User: The target is a Hedgehog/Intein (Hint) domain-containing protein from Rhodobacterales: MHPQLVPHLAPLPRATGRSRPTGLVPGTLVETESGEMPVEFLLAGDRIRTAHGLVELRGVSTLQALDADMVVIAAGAPVGEQQRSGAPVVVPAHQKVLVRDWRAMILHGQAQMLTPALSLVDDVLVRRETRASQRLIRLHFDTPQVVRAGGLDLACARSATPRRPEPLRALH

The starting design is a 68-residue minibinder: MRFKLLTPEEKAEWFERGMRNAAEYARARGMSGEEAAEFLRGFRKFLLIYLEFEDAEDAETMNYLRRR

A model of the two together, with the target as the first chain:
Amino acid sequence: MHPQLVPHLAPLPRATGRSRPTGLVPGTLVETESGEMPVEFLLAGDRIRTAHGLVELRGVSTLQALDADMVVIAAGAPVGEQQRSGAPVVVPAHQKVLVRDWRAMILHGQAQMLTPALSLVDDVLVRRETRASQRLIRLHFDTPQVVRAGGLDLACARSATPRRPEPLRALH
Amino acid sequence: MRFKLLTPEEKAEWFERGMRNAAEYARARGMSGEEAAEFLRGFRKFLLIYLEFEDAEDAETMNYLRRR
């Protein structure tokens, strides 16, 4: 097999590749110190359940994605070996999901990997759809984090979005 | 800015290695010729999607997860 004969990857449709939005859809339940909370109610200073335990949320931002390429994951959908979604959840196609999966051993020699939600589509319990407009809420941390939301482990990319320089409001 | 998608050359290298490793996996599992071909076809479809969105930030996140 000649290595240089590996096929080129086809580009994604224009709409899916243009903005590459990530974030959580309003109503997505995020696991926090105080239990599950809809993502739109989270504030800087809240302690979020992550793969490393509880981590302080530094900030929240929103964006409106147009012609958004989304993946709809039905409750109970298999999202990895012995890993199933809890509630129905919708994420952008580019959203990275941490999965425990045999493919991680093939690709990385590891028990788990980050994979785009699009790779989980089976057109049965995990389906792709385009939404004309979708509000997305992004969680910001000082370090790369994986949060538990919607029964999934979702990567929160480290963001350069400016945080407010002052501490949390006078409530602390 | 500082995190970007893989270049076409990087994707080709990963694809090549991934397909080689998948073939070794199929062989180690004792898959028949037909079974292996179907397995590799399915893995190839997954890998093309996977590599379309792989970037350096994913590696940083995975490294951080291992550190605690």
């Amino acid at each position: 097999m000649h290595p240089q004969l590996v096929p080129h990857l086809a580009p994604l449709p224009r709409a899916t590749g243009r903005s590459r939005p990530t974030g959580l859809v309003p109503g997505t339940l995020v696991e926090t110190e105080s239990g599950e909370m809809p993502v739109e109610f989270l504030l800087a200073g809240d302690r979020i359940r992550t793969a490393h335990g509880l981590v302080e949320l530094r900030g929240v931002s929103t964006l409106q994605a147009l012609d958004a390429d989304m993946v709809v994951i039905a409750a109970g959908a298999p999202v990895g070996e012995q890993q199933r979604s809890g509630a129905p959840v919708v994420v952008p196609a580019h959203q990275k999901v941490l999965v425990r999966d045999w493919r991680a051993m093939i690709l990385h020699g590891q028990a788990q990997m980050l994979t785009p939600a699009l790779s989980l589509v089976d057109d049965v319990l995990v389906r792709r759809e385009t939404r004309a407009s979708q509000r997305l809420i992004r969680l910001h941390f000082d370090t790369p984090q994986v949060v538990r939301a919607g029964g999934l482990d979702l990567a929160c990319a480290r963001s350069a979005t400016p945080r407010r320089p002052e501490p949390l409001r006078a409530l602390h | 800015m500082r995190f970007k998608l893989l270049t076409p050359e990087e994707k080709a290298e990963w694809f090549e290695r991934g397909m080689r490793n998948a073939a070794e996996y199929a062989r180690a599992r004792g898959m028949s010729g037909e079974e292996a071909a179907e397995f590799l076809r399915g893995f190839r479809k997954f890998l093309l999607i996977y590599l379309e969105f792989e970037d350096a930030e994913d590696a940083e996140t995975m490294n951080y997860l291992r550190r605690r």

How does it sit on the target?

Expert: The binder's first two helices cover the target's helical patch around Trp102, Ile106 and Leu107, with helix 2 continuing past target Thr115 and Ser119. Helix 3 lies across target Leu98, Leu114 and Pro144 and forms salt bridges to target Lys96 and Arg158. All structures and binding outcomes here are predictions, with no measurements behind them.

User: Is the binder mutant with Ile49→Val and Glu60→Asp likely to gain or lose affinity?

Expert: Neither; predicted affinity holds, so the parent sequence, meaning the best so far, stays. In helix 2, Val49 still meets target Leu118 and Ser119. In helix 3, the shorter Asp60 loses target Pro144 but keeps the salt bridge to Arg158.

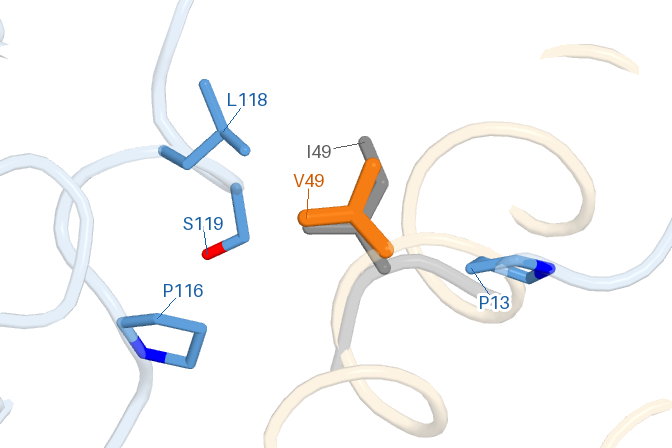
Ile49→Val near target Leu118 and Ser119, with the old side chain gray, the new orange and target residues blue. Only one of the repeated predictions is pictured each time, with dashes for its possible hydrogen bonds; the text goes by what most predictions agree on, which may be fewer bonds.

User: Does Tyr50→Ser give the target a stronger partner?

Expert: Yes, a stronger one is predicted, and Ser50 joins the parent sequence. The helix 2 tyrosine rests against target Leu107 and Thr115 and hydrogen-bonds to His108; serine instead hydrogen-bonds to Thr115. Binder Phe46 trades target Leu107 for Thr115 and Leu120, and binder Asp55 gains a salt bridge to target Lys96. A smaller side chain may let the helix settle better.

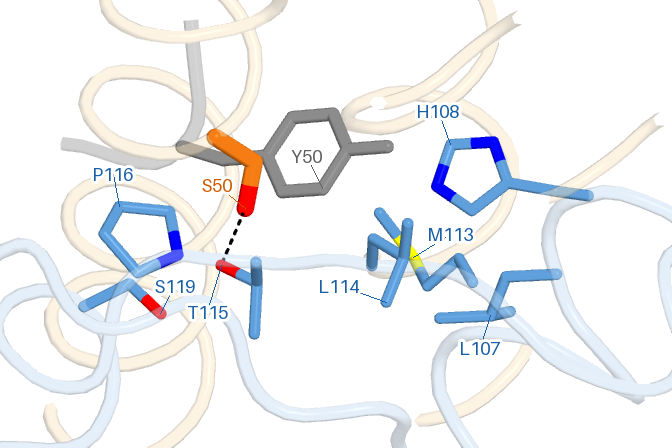
Tyr50→Ser beside target Leu107, His108 and Thr115.

User: Do Glu9→Arg, Phe39→Met and Ile49→Val compromise binding?

Expert: Yes, predicted binding weakens. Binder position 9 has no stable contact either way, Met39 retains target Trp102, and Val49 adds target Pro116. However, the pose shifts, breaking the binder's Ser50 hydrogen bond and Asp55 salt bridge. No single mutation can be blamed.

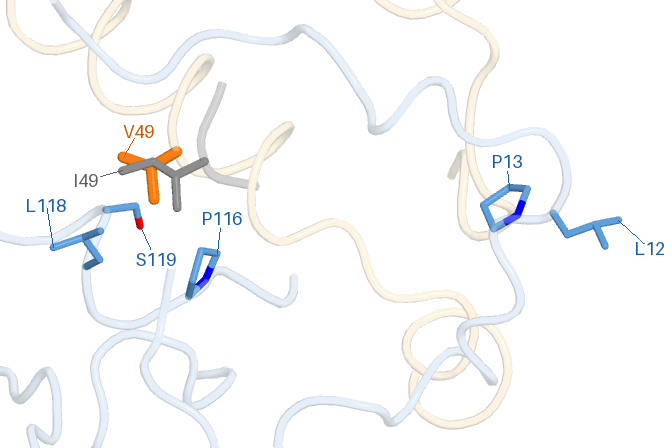
Ile49→Val beside target Pro116, Leu118 and Ser119.

User: Where does Glu60→Gln stand relative to the parent sequence?

Expert: Far behind in predicted binding. Glutamate lies against target Pro144 and pairs with Arg158, whereas glutamine only grazes both, and the binder shifts. Since glutamine is similar in size and the shorter aspartate is tolerated, the negative charge is probably what matters.

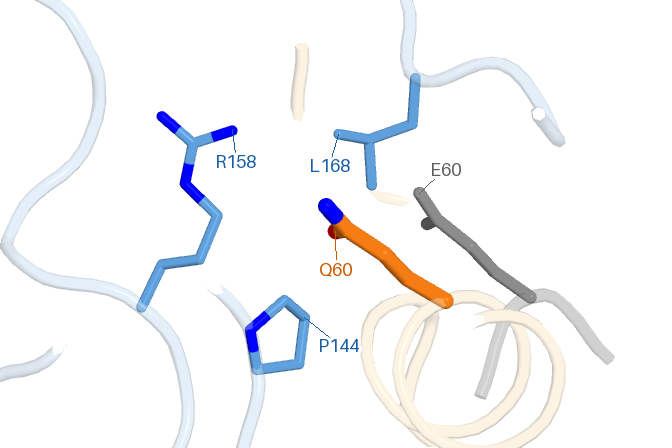
Glu60→Gln near target Pro144 and Arg158.

User: Is Leu65→Tyr likely to raise or lower affinity?

Expert: It is predicted to lower it sharply. Leu65, in binder helix 3, nestles among target His52, Leu98 and Val146. The mutant has no reliable pose, so its contacts are unknown, though tyrosine may be too bulky for this largely nonpolar site.

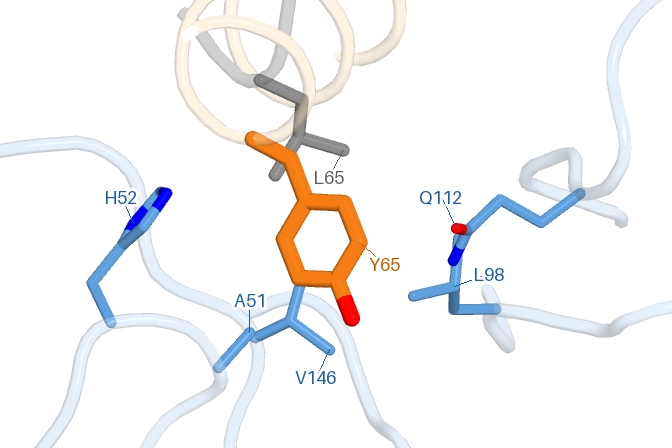
Leu65→Tyr among target His52, Leu98 and Val146.

User: Do Phe15→Val, Glu16→Lys and Phe46→Tyr make a stronger partner?

Expert: No, a much weaker one is expected. The helix 1 mutations give up target Leu9, His2 and Leu5. In helix 2, Tyr46 exchanges target Thr115 and Leu120 for Arg103 and Leu107, and the pose moves. Its added hydroxyl may fit poorly, but the helix 1 losses could also contribute.

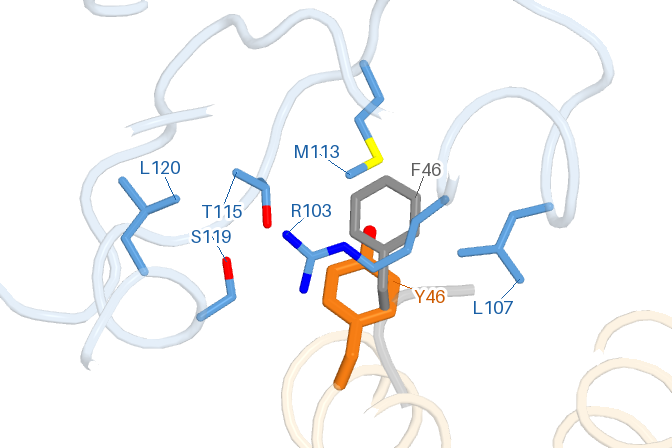
Phe46→Tyr among target Arg103, Met113, Thr115 and Leu120.

User: Do Tyr25→Leu and Glu60→Tyr compromise binding?

Expert: Yes, severely, by prediction. Position 25 in helix 1 switches from target Ile106 to Trp102. Tyr60 touches target Pro144 and Arg158 but cannot form a salt bridge. Binder Glu57 picks up that arginine, apparently without making up for the losses.

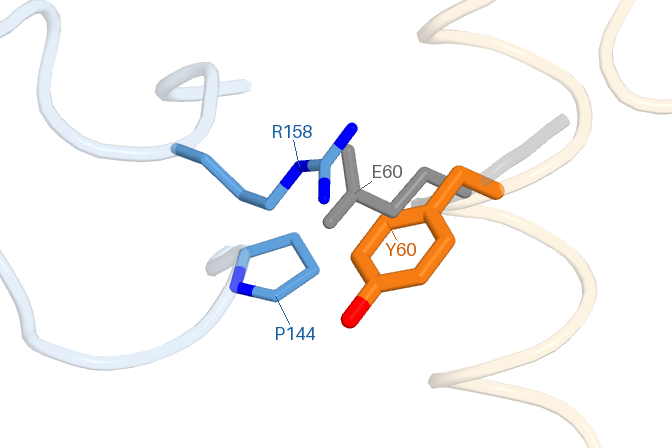
Glu60→Tyr beside target Pro144 and Arg158.

User: Where does the mutant with Glu54→Gln and Asp55→Thr stand?

Expert: Ahead in predicted binding, so both mutations enter the parent sequence. These binder loop residues now only brush target Lys96; previously, Glu54 had no stable contact and Asp55 formed a salt bridge to that lysine. The contacts don't explain the gain.

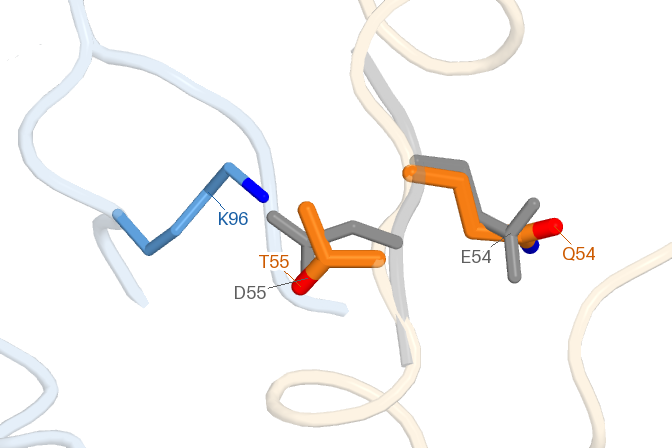
Glu54→Gln and Asp55→Thr near target Lys96.

User: Would Trp14→Val, Phe53→Leu and Gln54→Glu raise or lower affinity?

Expert: Probably neither; computed affinity holds, and the parent sequence stays. Val14 largely withdraws from target Leu107 and His108. Leu53, in helix 2, loses target Arg20 but keeps His94, Pro116 and the backbone hydrogen bond to Lys96, so a ring seems optional. Binder position 54 remains peripheral.

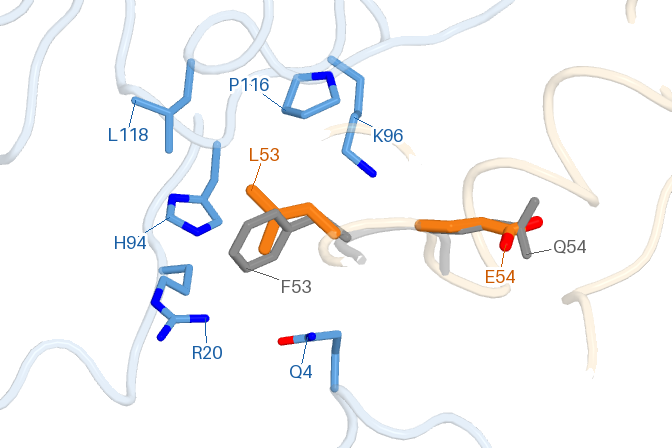
Phe53→Leu and Gln54→Glu near target His94, Lys96 and Pro116.

User: Does Phe3→Arg give the target a stronger partner?

Expert: No, a weaker one is predicted. In the binder's opening loop, phenylalanine leans on target Gln110, which arginine hardly reaches. Binder Tyr64 also loses its backbone hydrogen bond to target His52. A flat ring may offer a better resting surface than a flexible, charged chain.

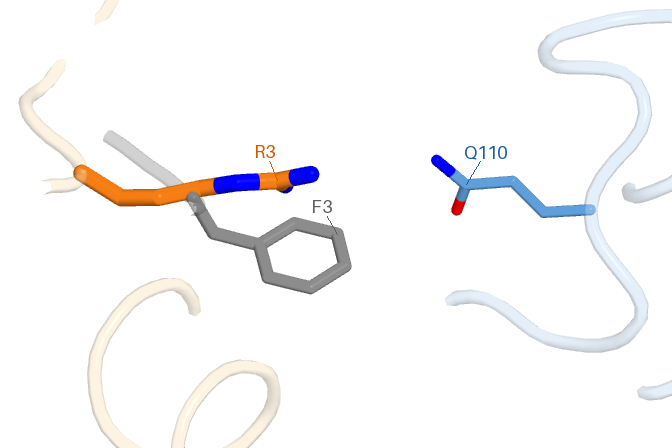
Phe3→Arg near target Gln110, with the old binder overlaid on the new pose.

User: Do Phe46→Gln, Ala56→Ser and Tyr64→Leu compromise binding?

Expert: Yes, modelled binding falls steeply. Phe46 spans target Arg103, Met113, Thr115, Ser119 and Leu120, while polar glutamine keeps only Ser119. In helix 3, Leu64 loses packing against target His52 and Thr143, plus the hydrogen bond to Thr143. Binder position 56 makes no lasting contact. Either missing ring could explain the drop.

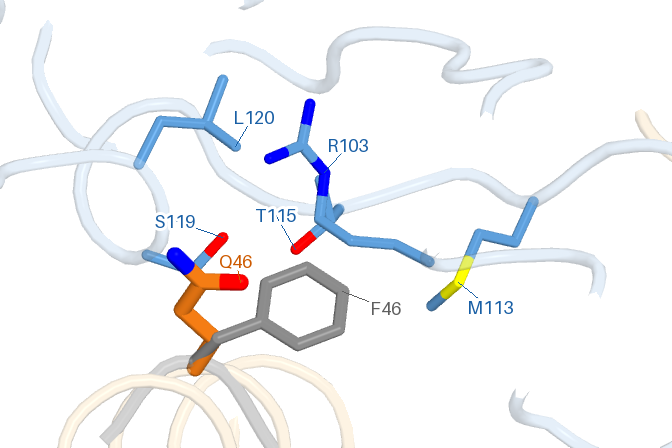
Phe46→Gln among target Met113, Thr115, Ser119 and Leu120.

User: Where does Phe46→Trp with Ile49→Ser stand?

Expert: Far behind the parent sequence in predicted binding. Trp46 moves toward target Ala104 and Leu107, leaving Thr115, Ser119 and Leu120. Ser49 loses target Leu118 and only skims Ser119, and binder Ser50's hydrogen bond disappears. Excess bulk at one position and lost nonpolar surface at the other may both hurt.

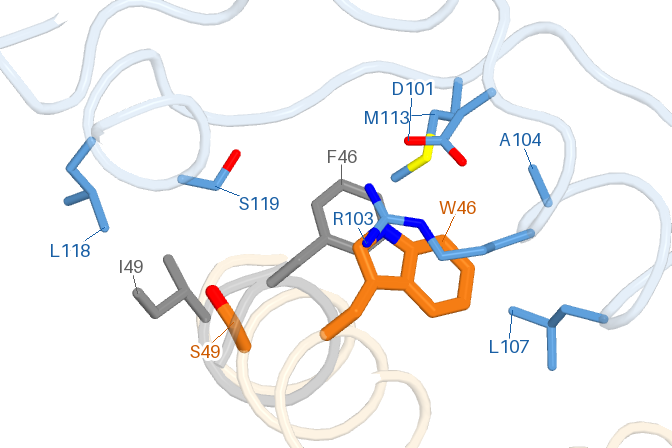
Phe46→Trp and Ile49→Ser near target Ala104, Leu107, Leu118 and Ser119.

User: Is Trp14→Val alone likely to gain or lose affinity?

Expert: Neither; predicted affinity is about equal, leaving the parent sequence unchanged. The helix 1 tryptophan covers target Leu107 and His108, while valine just grazes Leu107. That packing apparently contributes little.

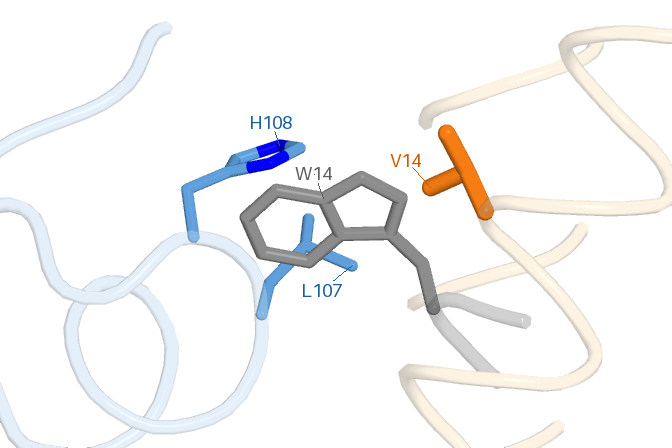
Trp14→Val beside target Leu107 and His108.

User: Do Ser50→Met and Phe53→Gln make a stronger partner?

Expert: No, a far weaker one is predicted. Met50 presses against target Met113 and Thr115 but gives up serine's hydrogen bond. Gln53 loses target Arg20 and adds a hydrogen bond to His94. Renewed bulk at binder position 50 may be costly, though the two effects can't be separated.

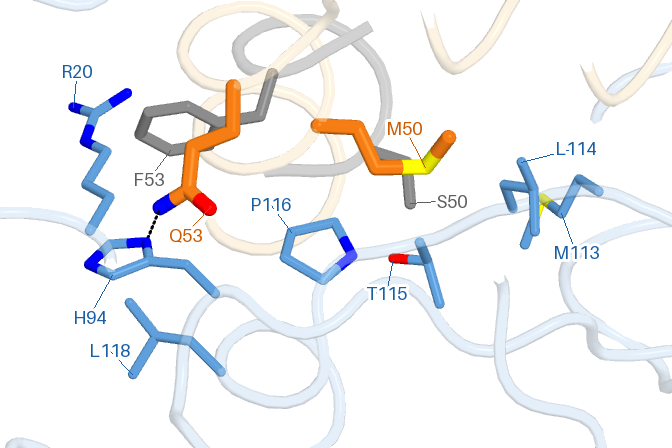
Ser50→Met and Phe53→Gln near target His94, Met113 and Thr115.

User: Do Ile49→Gly, Phe53→His and Arg67→Asn compromise binding?

Expert: Yes, expected binding declines. With no side chain, Gly49 forfeits packing against target Leu118 and Ser119, and it may also loosen helix 2. His53 swaps target Arg20 for Leu118, while binder position 67 has no stable contact either way. Glycine is a plausible but unproven cause.

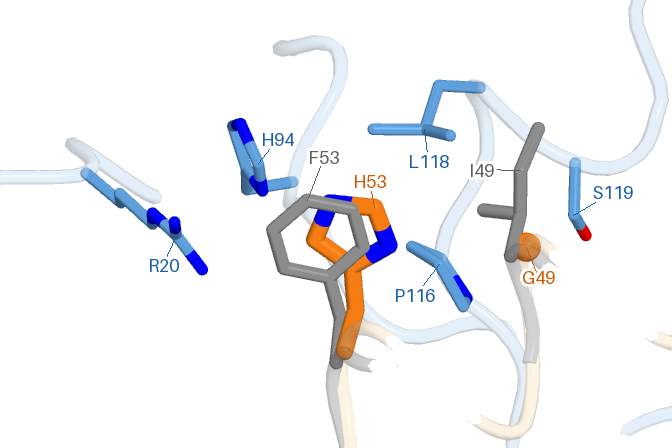
Ile49→Gly and Phe53→His near target His94, Leu118 and Ser119.

User: Where does Thr55→Arg with Asp58→Pro stand?

Expert: Far behind in computed binding, with no dependable pose. In the parent sequence, Thr55 scarcely meets the target, but Asp58 rests on target Leu114 and forms a salt bridge with Lys96. Proline removes that charge and may distort helix 3, while arginine could repel the lysine.

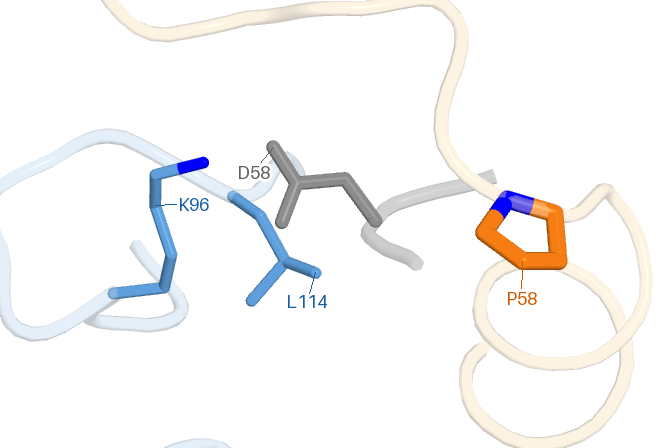
Asp58→Pro near target Lys96 and Leu114, with the mutant overlaid on the earlier design's pose.

User: Are Phe3→Ile, Phe39→Arg and Asp58→Thr likely to raise or lower affinity?

Expert: A large loss is predicted. Ile3 lets go of target Gln110, and Arg39, in helix 2, leaves target Trp102. Thr58 keeps target Leu114 but replaces the Lys96 salt bridge with a hydrogen bond. Lost aromatic packing and lost charge pairing may both contribute.

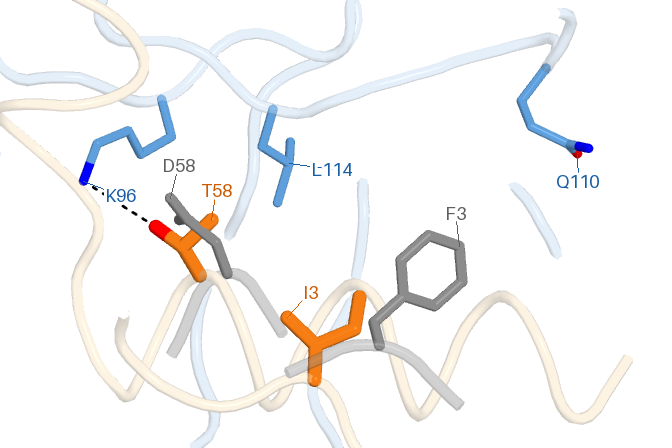
Phe3→Ile and Asp58→Thr with target Lys96, Gln110 and Leu114.

User: Do Trp14→Val, Leu47→Ala and Phe53→Leu give the target a stronger partner?

Expert: Yes, a stronger one is predicted, and all three are kept. Val14 loses target His108 but retains Leu107, which Ala47 in helix 2 also still touches. Leu53 gives up only target Arg20. The earlier neutral mutant containing Val14 and Leu53 points toward Ala47, but it also changed position 54, so the credit is uncertain. No new contact explains the gain.

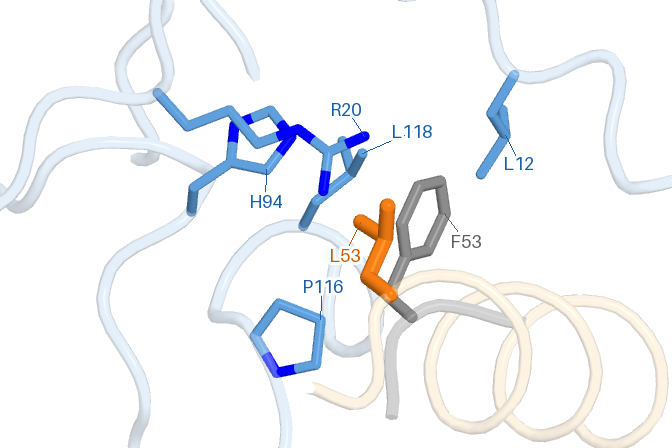
Phe53→Leu near target Arg20, His94 and Pro116.

User: Which design is best overall?

Expert: The one combining Trp14→Val, Leu47→Ala, Tyr50→Ser, Phe53→Leu, Glu54→Gln and Asp55→Thr. It has a confidently modelled interface and is predicted to bind far better than the start: MRFKLLTPEEKAEVFERGMRNAAEYARARGMSGEEAAEFLRGFRKFALISLELQTAEDAETMNYLRRR

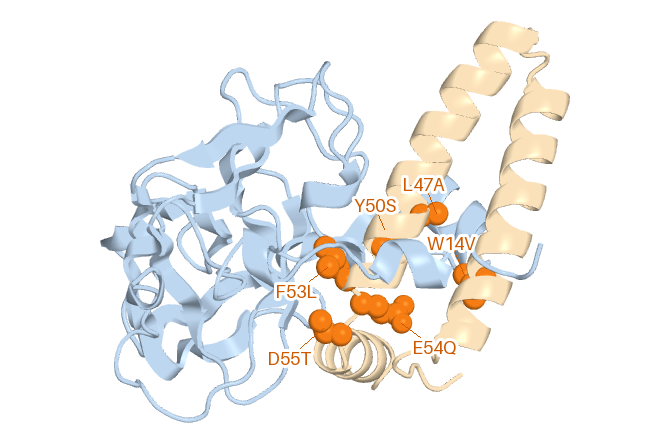
The final complex, with the target pale blue, the binder pale orange and side chains that differ from the start as orange spheres.

User: What does this target want from a binder?

Expert: Along binder helix 2, the predictions favor Phe46 against target Met113, Thr115 and Leu120, with a small Ser50 hydrogen-bonding to Thr115. Binder Phe39 and Phe43 cover target Trp102, and nonpolar side chains suit binder positions 49 and 53. Small residues suffice at binder positions 14 and 47, facing target Leu107, while the loops do best with Phe3 and the neutral pair Gln54 and Thr55.

Along helix 3, they favor acids at 58 and 60 for target Lys96 and Arg158, Tyr64 against target His52 and Thr143, and Leu65 against target Leu98 and Val146.

Single mutations argue against neutralizing binder position 60, placing tyrosine at 50 or 65, or placing arginine at 3. Less directly, combined mutations argue against replacing Phe46 or Asp58, or shrinking position 49 to serine or glycine.